Fitting a Minibinder to a Penicillium HNH Nuclease Domain-Containing Protein

A surface that mixes oily and polar side chains poses a chemical problem: a binder must cover the hydrocarbon without stranding nearby charges and hydroxyl groups away from water. The target here, an HNH nuclease domain-containing protein from Penicillium, offers such a surface, built largely of helices and loops. Every structure and binding effect described is a computed prediction, and none has been measured.

The target sequence, which may be one domain of the protein: MSGIDMNHYGLYLAFSGRSDQANVHWMILLAHPGADRCMRFHCEGSPALREYVSESDTPFNGLRDSAYRRIDRKDLICRIPIEAFDVVVKQAEATPLQSSAFWVLYLLFRLERKGLVPEGTYTDWMTYYLTQNGDDKENIDAEDQGPGNLWLEEE

The starting binder, a 74-residue minibinder: MFFDERNEFYSEDYREFQKRMKKLIKFYKSYKSSEEFRKEYEKFLKENGFSSDSDNFFNAKVLGKFFRYFLKKQ

Here is the predicted structure of the unmutated complex.
């Protein structure tokens, strides 16, 4: 019997970049519990040229793979049944392009509203974003967020 | 001028996302600027058995729980 739970995905928030640095890259991972491979979903690029990236079959412990962004930290958000996979992917594909962090945060907001991640997930991770980026306006690029960003209005 | 009616930035979900973000930004600014707000946070930590000695990642998650607590009281 394998140690891999093929009936569930672990849904993870992953960070590429050292934790003592602002503006680390944010990604969503889907990995079967016990697996050493995962799928990755994220938004790459600068404000002028954002791109949705979906990467199937990548290292779950990716600190040493030059073909993919390193994973410096990851946090399990919840486990979902494999039947929810298509809904999660469709939500990711429908999430408008933004900075890596705001792309993930809005995706988590959408998943929470569909009952696919625990209540409070968005608030907790948005608060984390603020503790890492909210002290310095230069670290919060106005172009990292969509129209009507209230961060700009506080100016 | 062409409208993109599929642009998710104009959806009700995106508006709610931004509305909640606005409240969290206000709470974070209060947390940074108000000693009274920080005293409420320290009281929250004590009443719920959280330690301020945890790493920054854990502390940020606890602050998020505090903000959710405050949102419910509003």
């Amino acid at each position: 019997m394998s140690g891999i739970d093929m009936n569930h995905y672990g849904l993870y928030l992953a960070f590429s970049g050292r934790s003592d640095q602002a503006n680390v890259h944010w990604m969503i991972l889907l990995a079967h519990p016990g697996a050493d491979r995962c799928m990755r979903f994220h938004c790459e690029g600068s404000p002028a040229l954002r791109e949705y990236v979906s990467e199937s079959d990548t290292p779950f412990n990716g600190l040493r793979d030059s073909a993919y962004r390193r994973i410096d930290r990851k946090d399990l958000i919840c486990r979902i049944p494999i039947e929810a996979f298509d809904v999660v992917v469709k939500q990711a594909e429908a999430t408008p392009l933004q900075s890596s962090a705001f792309w993930v945060l809005y995706l988590l907001f959408r998943l929470e509203r569909k009952g696919l991640v625990p209540e409070g997930t968005y608030t907790d991770w948005m608060t984390y974003y603020l503790t890492q980026n909210g002290d310095d306006k230069e670290n919060i690029d106005a172009e990292d967020q969509g129209p009507g960003n209230l961060w700009l209005e506080e100016e | 001028m062409f409208f993109d009616e599929r642009n998710e930035f104009y959806s009700e979900d995106y508006r709610e996302f931004q509305k909640r973000m606005k409240k969290l930004i206000k709470f974070y600014k209060s947390y940074k600027s108000s000693e009274e707000f920080r005293k409420e946070y320290e009281k929250f930590l004590k009443e719920n058995g959280f330690s301020s000695d945890s790493d920054n990642f854990f502390n940020a998650k606890v602050l998020g729980k505090f903000f959710r607590y405050f949102l419910k009281k509003q």

The binder meets the target mainly through its second and fifth helices, with further contacts from the first and fourth. Each trial makes one swap in the best design so far and is judged against that design.

Think of the first swap, p.Met21His, as a predicted downgrade to binding. Met21, in the binder's second helix, lies against the target's Phe102 and Met126. Histidine keeps the Met126 contact and hydrogen bonds to the target's Tyr122, but leaves Phe102. The binder also shifts, and its Phe9 loses the target's Pro96, Gln98 and Gly146. A polar ring probably fits this oily patch less well than a flexible thioether, and a new salt bridge from binder Arg20 to target Glu112 does not make up the difference.

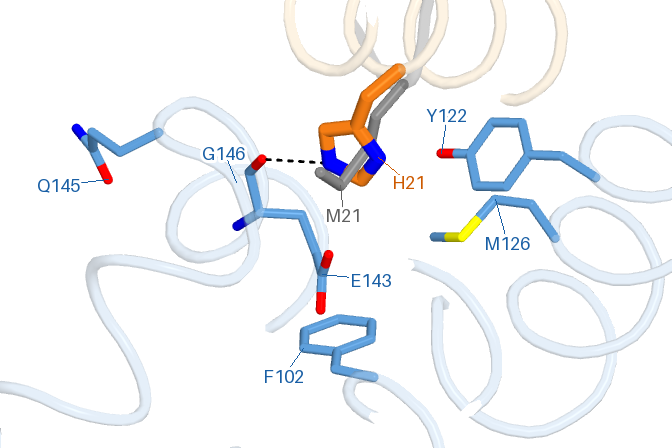
The p.Met21His swap near the target's Phe102, Tyr122 and Met126, with the old side chain gray, the new one orange and target residues blue. Throughout, dashed lines are the polar contacts of just the one model drawn; the text counts only contacts that most of the models share.

The modelled grip of the p.Leu63Tyr variant on the target loosens sharply. Leu63, in the binder's fifth helix, rests on the target's Thr127, which the larger tyrosine only grazes. The binder's Phe57 also parts from the target's Arg73 and Asp75. A long, rigid ring may be unable to settle where a compact leucine fits, so leucine stays.

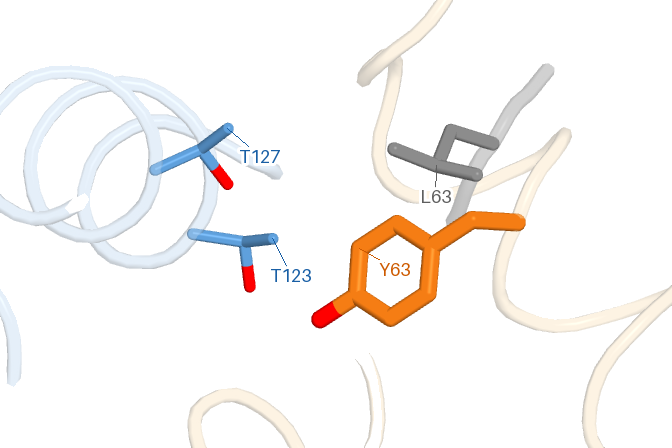
The p.Leu63Tyr swap beside the target's Thr123 and Thr127, with the old binder overlaid on the new pose.

For p.Phe67Ser, predicted binding shows a loss relative to the best design so far. Phe67 sits one helical turn beyond Leu63 and covers the same target residue, Thr127. Serine makes only glancing contact with that threonine and with the target's Thr123. Threonine carries a methyl group as well as a hydroxyl, and the likely cost is the loss of a broad nonpolar cover for it.

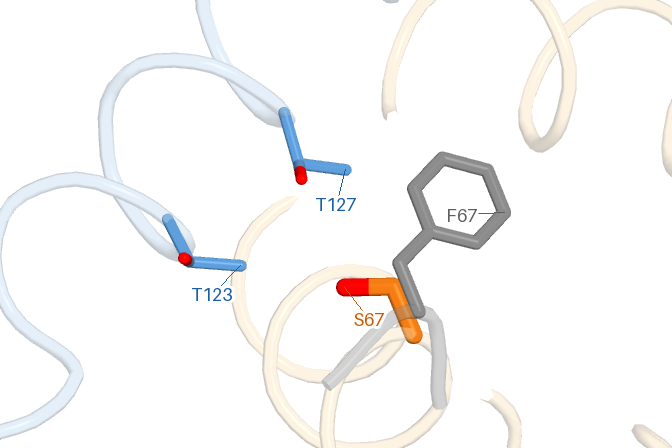
The p.Phe67Ser swap with the target's Thr123 and Thr127.

What p.Leu24Ile is expected to do to binding is leave it much as it is. The binder's Leu24, in the second helix, touches the target's Thr123 and Met126. Isoleucine keeps both and adds the target's Tyr122, while the binder's Ile25 slips off the target's Trp151. The two isomers seem to supply equally useful hydrocarbon, and without a gain the swap is not carried forward.

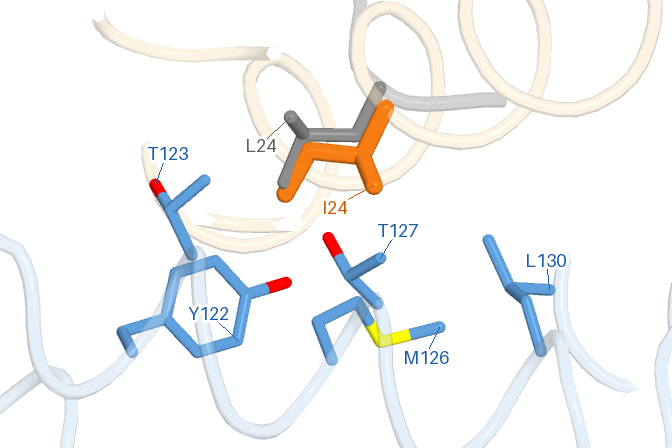
The p.Leu24Ile swap among the target's Tyr122, Thr123 and Met126.

Think of p.Leu63Gln as a major downgrade in predicted binding. Like tyrosine, glutamine scarcely reaches the target's Thr127, and the binder's Phe57 again loses the target's Arg73 and Asp75. The hydrogen bond from binder Tyr28 to target Asp135 disappears too. Since both a bulky ring and a slimmer amide fare badly, this position appears to need leucine's combination of shape and nonpolar character.

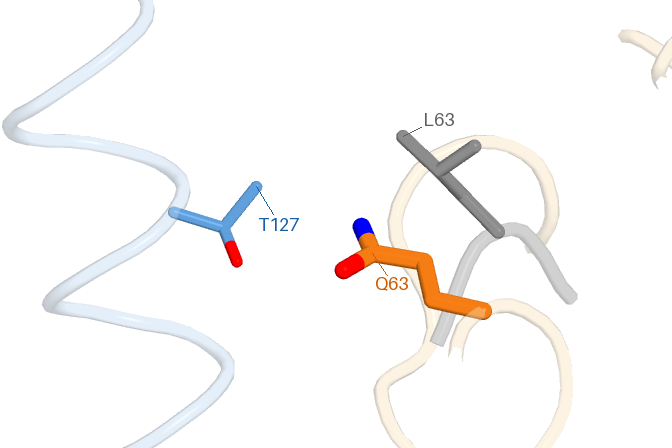
The p.Leu63Gln swap next to the target's Thr127, with the old binder overlaid on the new pose.

With p.Gln18Met, the predicted grip neither tightens nor loosens appreciably. Gln18, in the binder's second helix, hydrogen bonds to the backbone of the target's loop residues Pro147 and Gly148. Methionine lacks the amide and finds no lasting partner. Those bonds may be worth little because water can satisfy an exposed backbone about as well. Glutamine is retained.

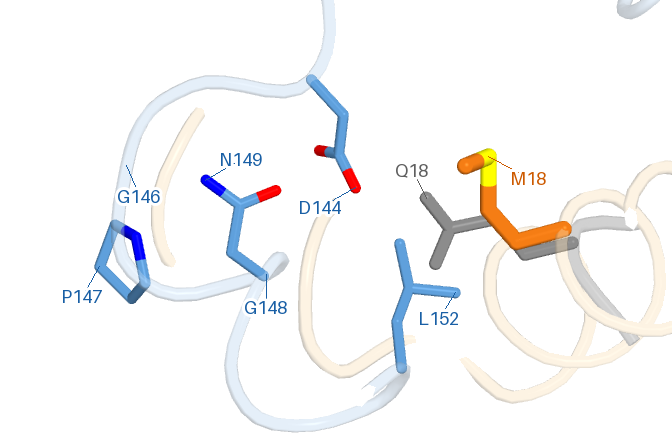
The p.Gln18Met swap near the target's Pro147 and Gly148.

Computed binding for p.Ile25Phe is on a par with the best design so far. In the binder's second helix, Ile25 contacts the target's Leu130 and Trp151, and phenylalanine contacts the same pair. There is evidently room for a ring, but the extra bulk brings no new partner, and the design is unchanged.

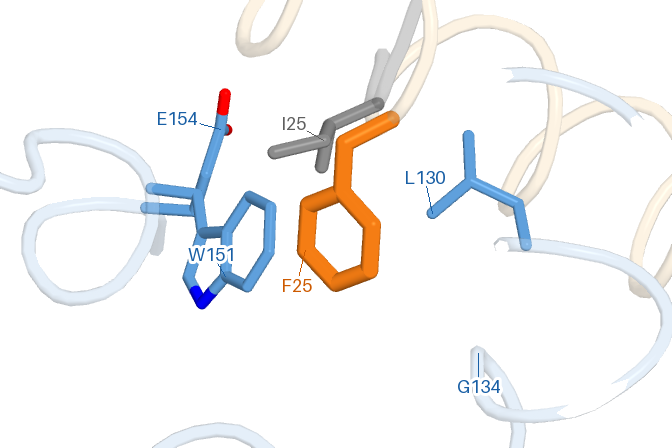
The p.Ile25Phe swap with the target's Leu130 and Trp151.

What p.Arg68Tyr does to predicted binding is strengthen it. Arg68, in the binder's fifth helix, lies against the target's Gly120 and Thr123 and forms a salt bridge with Asp124. Tyrosine gives up the bridge, keeps the other two contacts, and both leans on and hydrogen bonds to the target's Glu119. Glycine has no side chain to obstruct a flat ring, which may cover this spot better than a mobile arginine while its hydroxyl serves the carboxylate. This variant becomes the best design so far, and Tyr68 is carried forward.

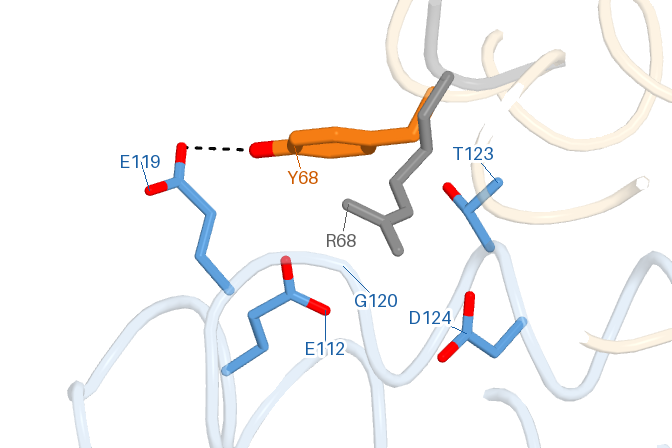
The p.Arg68Tyr swap among the target's Glu119, Gly120, Thr123 and Asp124.

Think of p.Ile25Thr as a neutral edit for modelled binding. The smaller, more polar threonine holds on to the target's Leu130 but does not reach Trp151. With isoleucine, phenylalanine and threonine all performing alike, the binder's position 25 seems to ask little in size or polarity. Isoleucine remains.

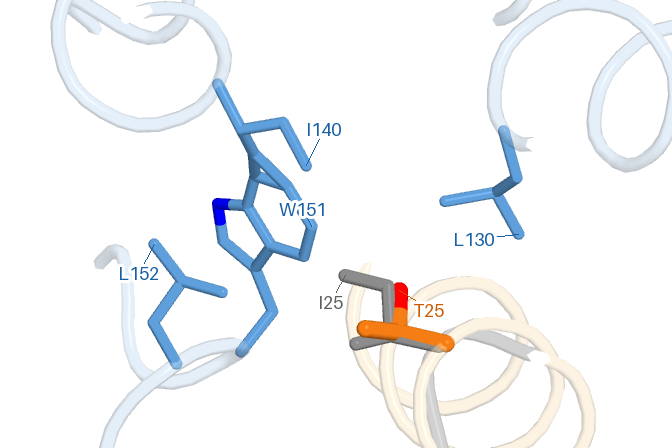
The p.Ile25Thr swap near the target's Leu130 and Trp151.

The expected grip of the p.Lys22Arg variant is about the same. In the best design so far, Lys22 of the binder's second helix lies along the target's Trp151, whereas arginine just brushes Leu150. The binder's Met21 also loses Trp151, while its Tyr28 gains a hydrogen bond to the backbone of the target's Leu130. The charge is conserved and these small changes may cancel, so lysine stays.

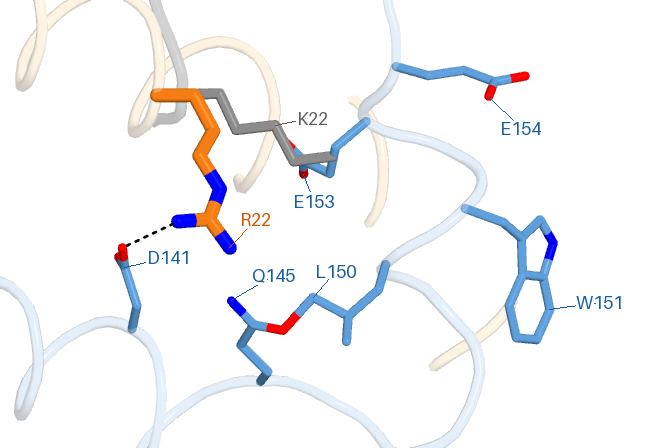
The p.Lys22Arg swap beside the target's Leu150 and Trp151.

For p.Phe17Asp, the predicted result is a heavy loss against the best design so far. Phe17, in the binder's second helix, nestles among the target's Leu105, Tyr106, Phe109 and Tyr122. With aspartate, the complex cannot be modelled reliably, so no new contacts can be described. Replacing a large ring with a short carboxylate would both empty this hydrophobic site and push a charge into it, which plausibly explains the damage.

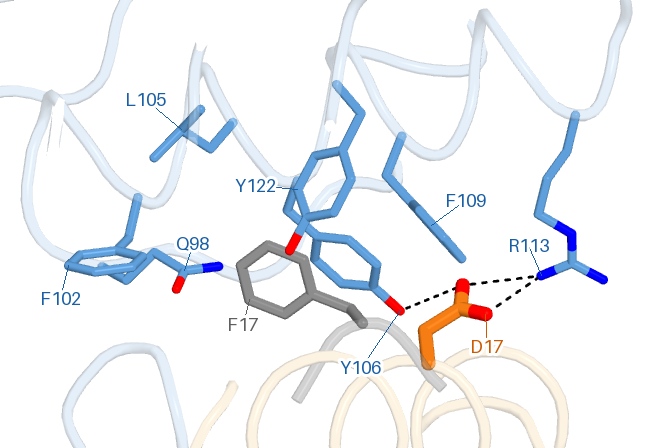
The p.Phe17Asp swap with the target's Leu105, Tyr106, Phe109 and Tyr122.

What p.Phe67Thr does to computed binding is weaken it greatly. The binder's new threonine touches the target's Thr123 but abandons Thr127, and contacts elsewhere fall away, including that of binder Tyr28 with target Gly134. Together with the serine trial, this suggests that a small hydroxyl-bearing side chain cannot stand in for the ring. Phenylalanine is kept.

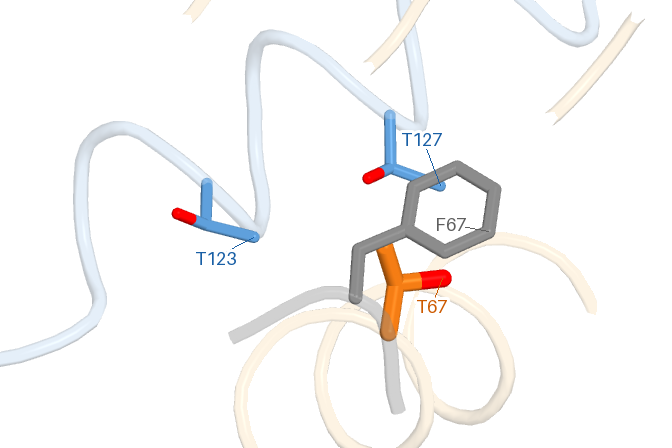
The p.Phe67Thr swap with the target's Thr123 and Thr127.

Think of p.Phe17Tyr as roughly neutral for predicted binding. Tyrosine preserves the contacts with the target's Tyr106, Phe109 and Tyr122, though it loses Leu105 and the backbone hydrogen bond to Tyr122. Set beside the aspartate trial, this implies that the site values a large, uncharged ring and tolerates an added hydroxyl. With nothing gained, the binder keeps Phe17.

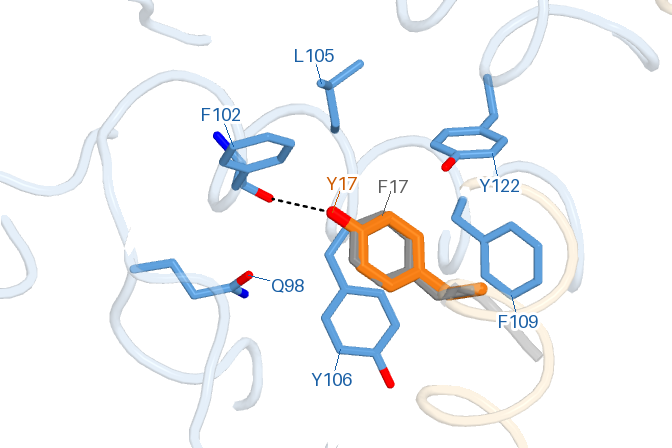
The p.Phe17Tyr swap among the target's Leu105, Tyr106, Phe109 and Tyr122.

The modelled grip of the p.Ala60Pro variant on the target tightens. Ala60, early in the binder's fifth helix, touches the target's Tyr128 and Thr131, and so does proline. Meanwhile the binder's Phe57 loses the target's Arg73, Asp75 and Trp125, so the contacts do not explain the gain. One possibility is that proline, whose ring restricts the backbone and is often welcome near the start of a helix, steadies the binding shape. Pro60 joins Tyr68 in the best design so far.

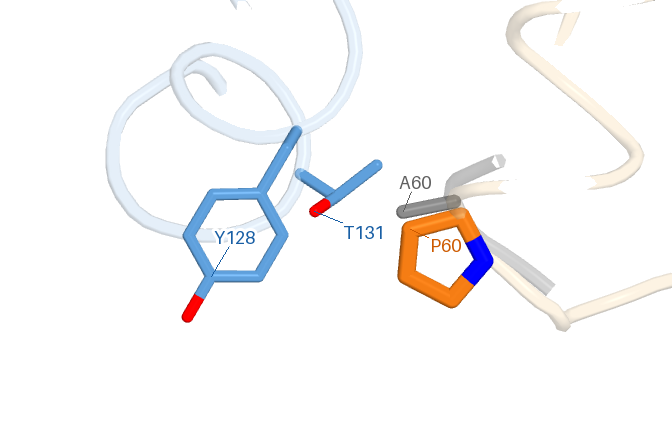
The p.Ala60Pro swap against the target's Tyr128 and Thr131.

For p.Tyr14Phe, the prediction is parity with the best design so far. Tyr14, in the binder's second helix, rests against the target's Tyr106 and shares a backbone hydrogen bond with it. Phenylalanine keeps both interactions and also reaches the target's Trp151. Neither original interaction needs the binder's hydroxyl, which probably explains why it is dispensable. The swap is not adopted.

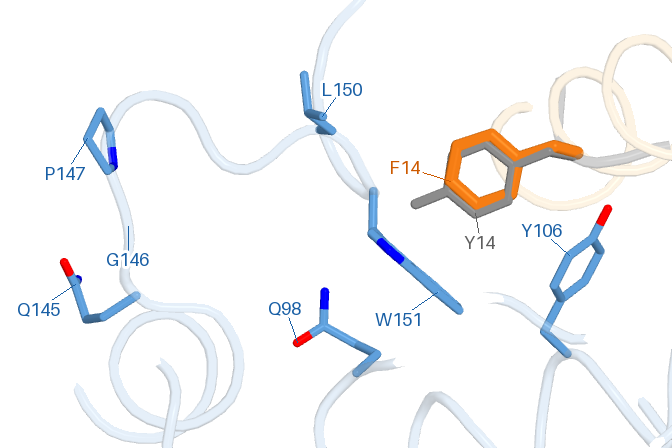
The p.Tyr14Phe swap near the target's Tyr106 and Trp151.

What p.Tyr28Met is predicted to do to binding is weaken it severely. Tyr28, farther along the binder's second helix, spans the target's Leu130, Thr131 and Gly134 and hydrogen bonds to Asp135. Methionine retains only Leu130. The binder shifts, and its Leu24 and Leu63 lose the target's Thr123 and Thr127, respectively. Tyrosine appears to anchor this end of the helix and is retained, though the trial cannot separate the value of its ring from that of its hydroxyl.

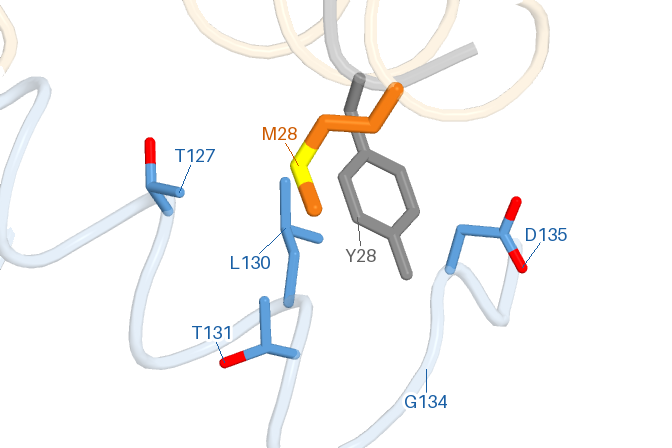
The p.Tyr28Met swap with the target's Leu130, Thr131, Gly134 and Asp135.

Think of p.Lys26Arg as making little difference to expected binding. At this position in the binder's second helix, neither lysine nor arginine keeps up any contact with the target. Exchanging one positive side chain for another here presumably leaves the interface much as it was, and lysine stays.

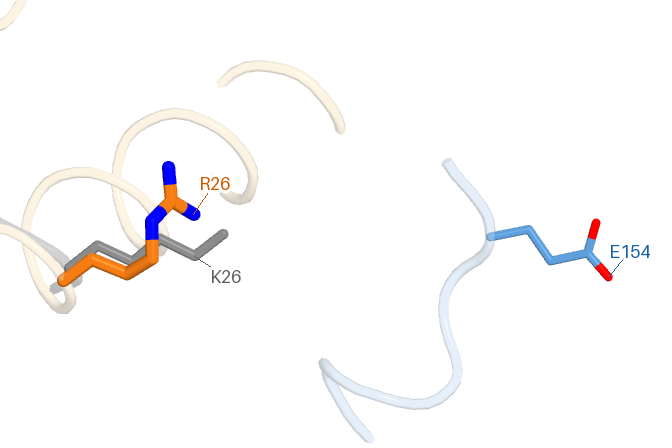
The p.Lys26Arg swap with the target's Glu154.

The best design overall is p.Ala60Pro/p.Arg68Tyr, which is predicted to bind better than the starting design and has a confidently modelled interface. Both swaps lie in the fifth helix, and each improved the prediction in its own trial.

The final sequence: MFFDERNEFYSEDYREFQKRMKKLIKFYKSYKSSEEFRKEYEKFLKENGFSSDSDNFFNPKVLGKFFYYFLKKQ

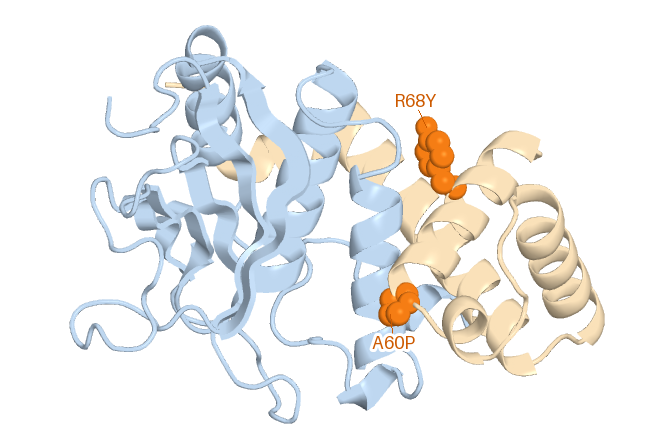
The whole final complex, with the target pale blue, the binder pale orange and the changed side chains, Pro60 and Tyr68, as orange spheres.

For this target, the predictions favor a second helix with an aromatic ring at binder position 17 for the site around the target's Tyr106 and Phe109, methionine at 21 and leucine or isoleucine at 24 against the target's Met126, and tyrosine at 28 reaching the target's Asp135. In the fifth helix they favor Leu63 and Phe67 over the target's Thr127, proline at 60 beside the target's Tyr128, and tyrosine at 68 across the target's Glu119 and Gly120. Binder positions 14, 18, 22, 25 and 26 tolerate the swaps tried. The choices to avoid, by the same predictions, are aspartate at 17, histidine at 21, methionine at 28, tyrosine or glutamine at 63, and small polar side chains at 67.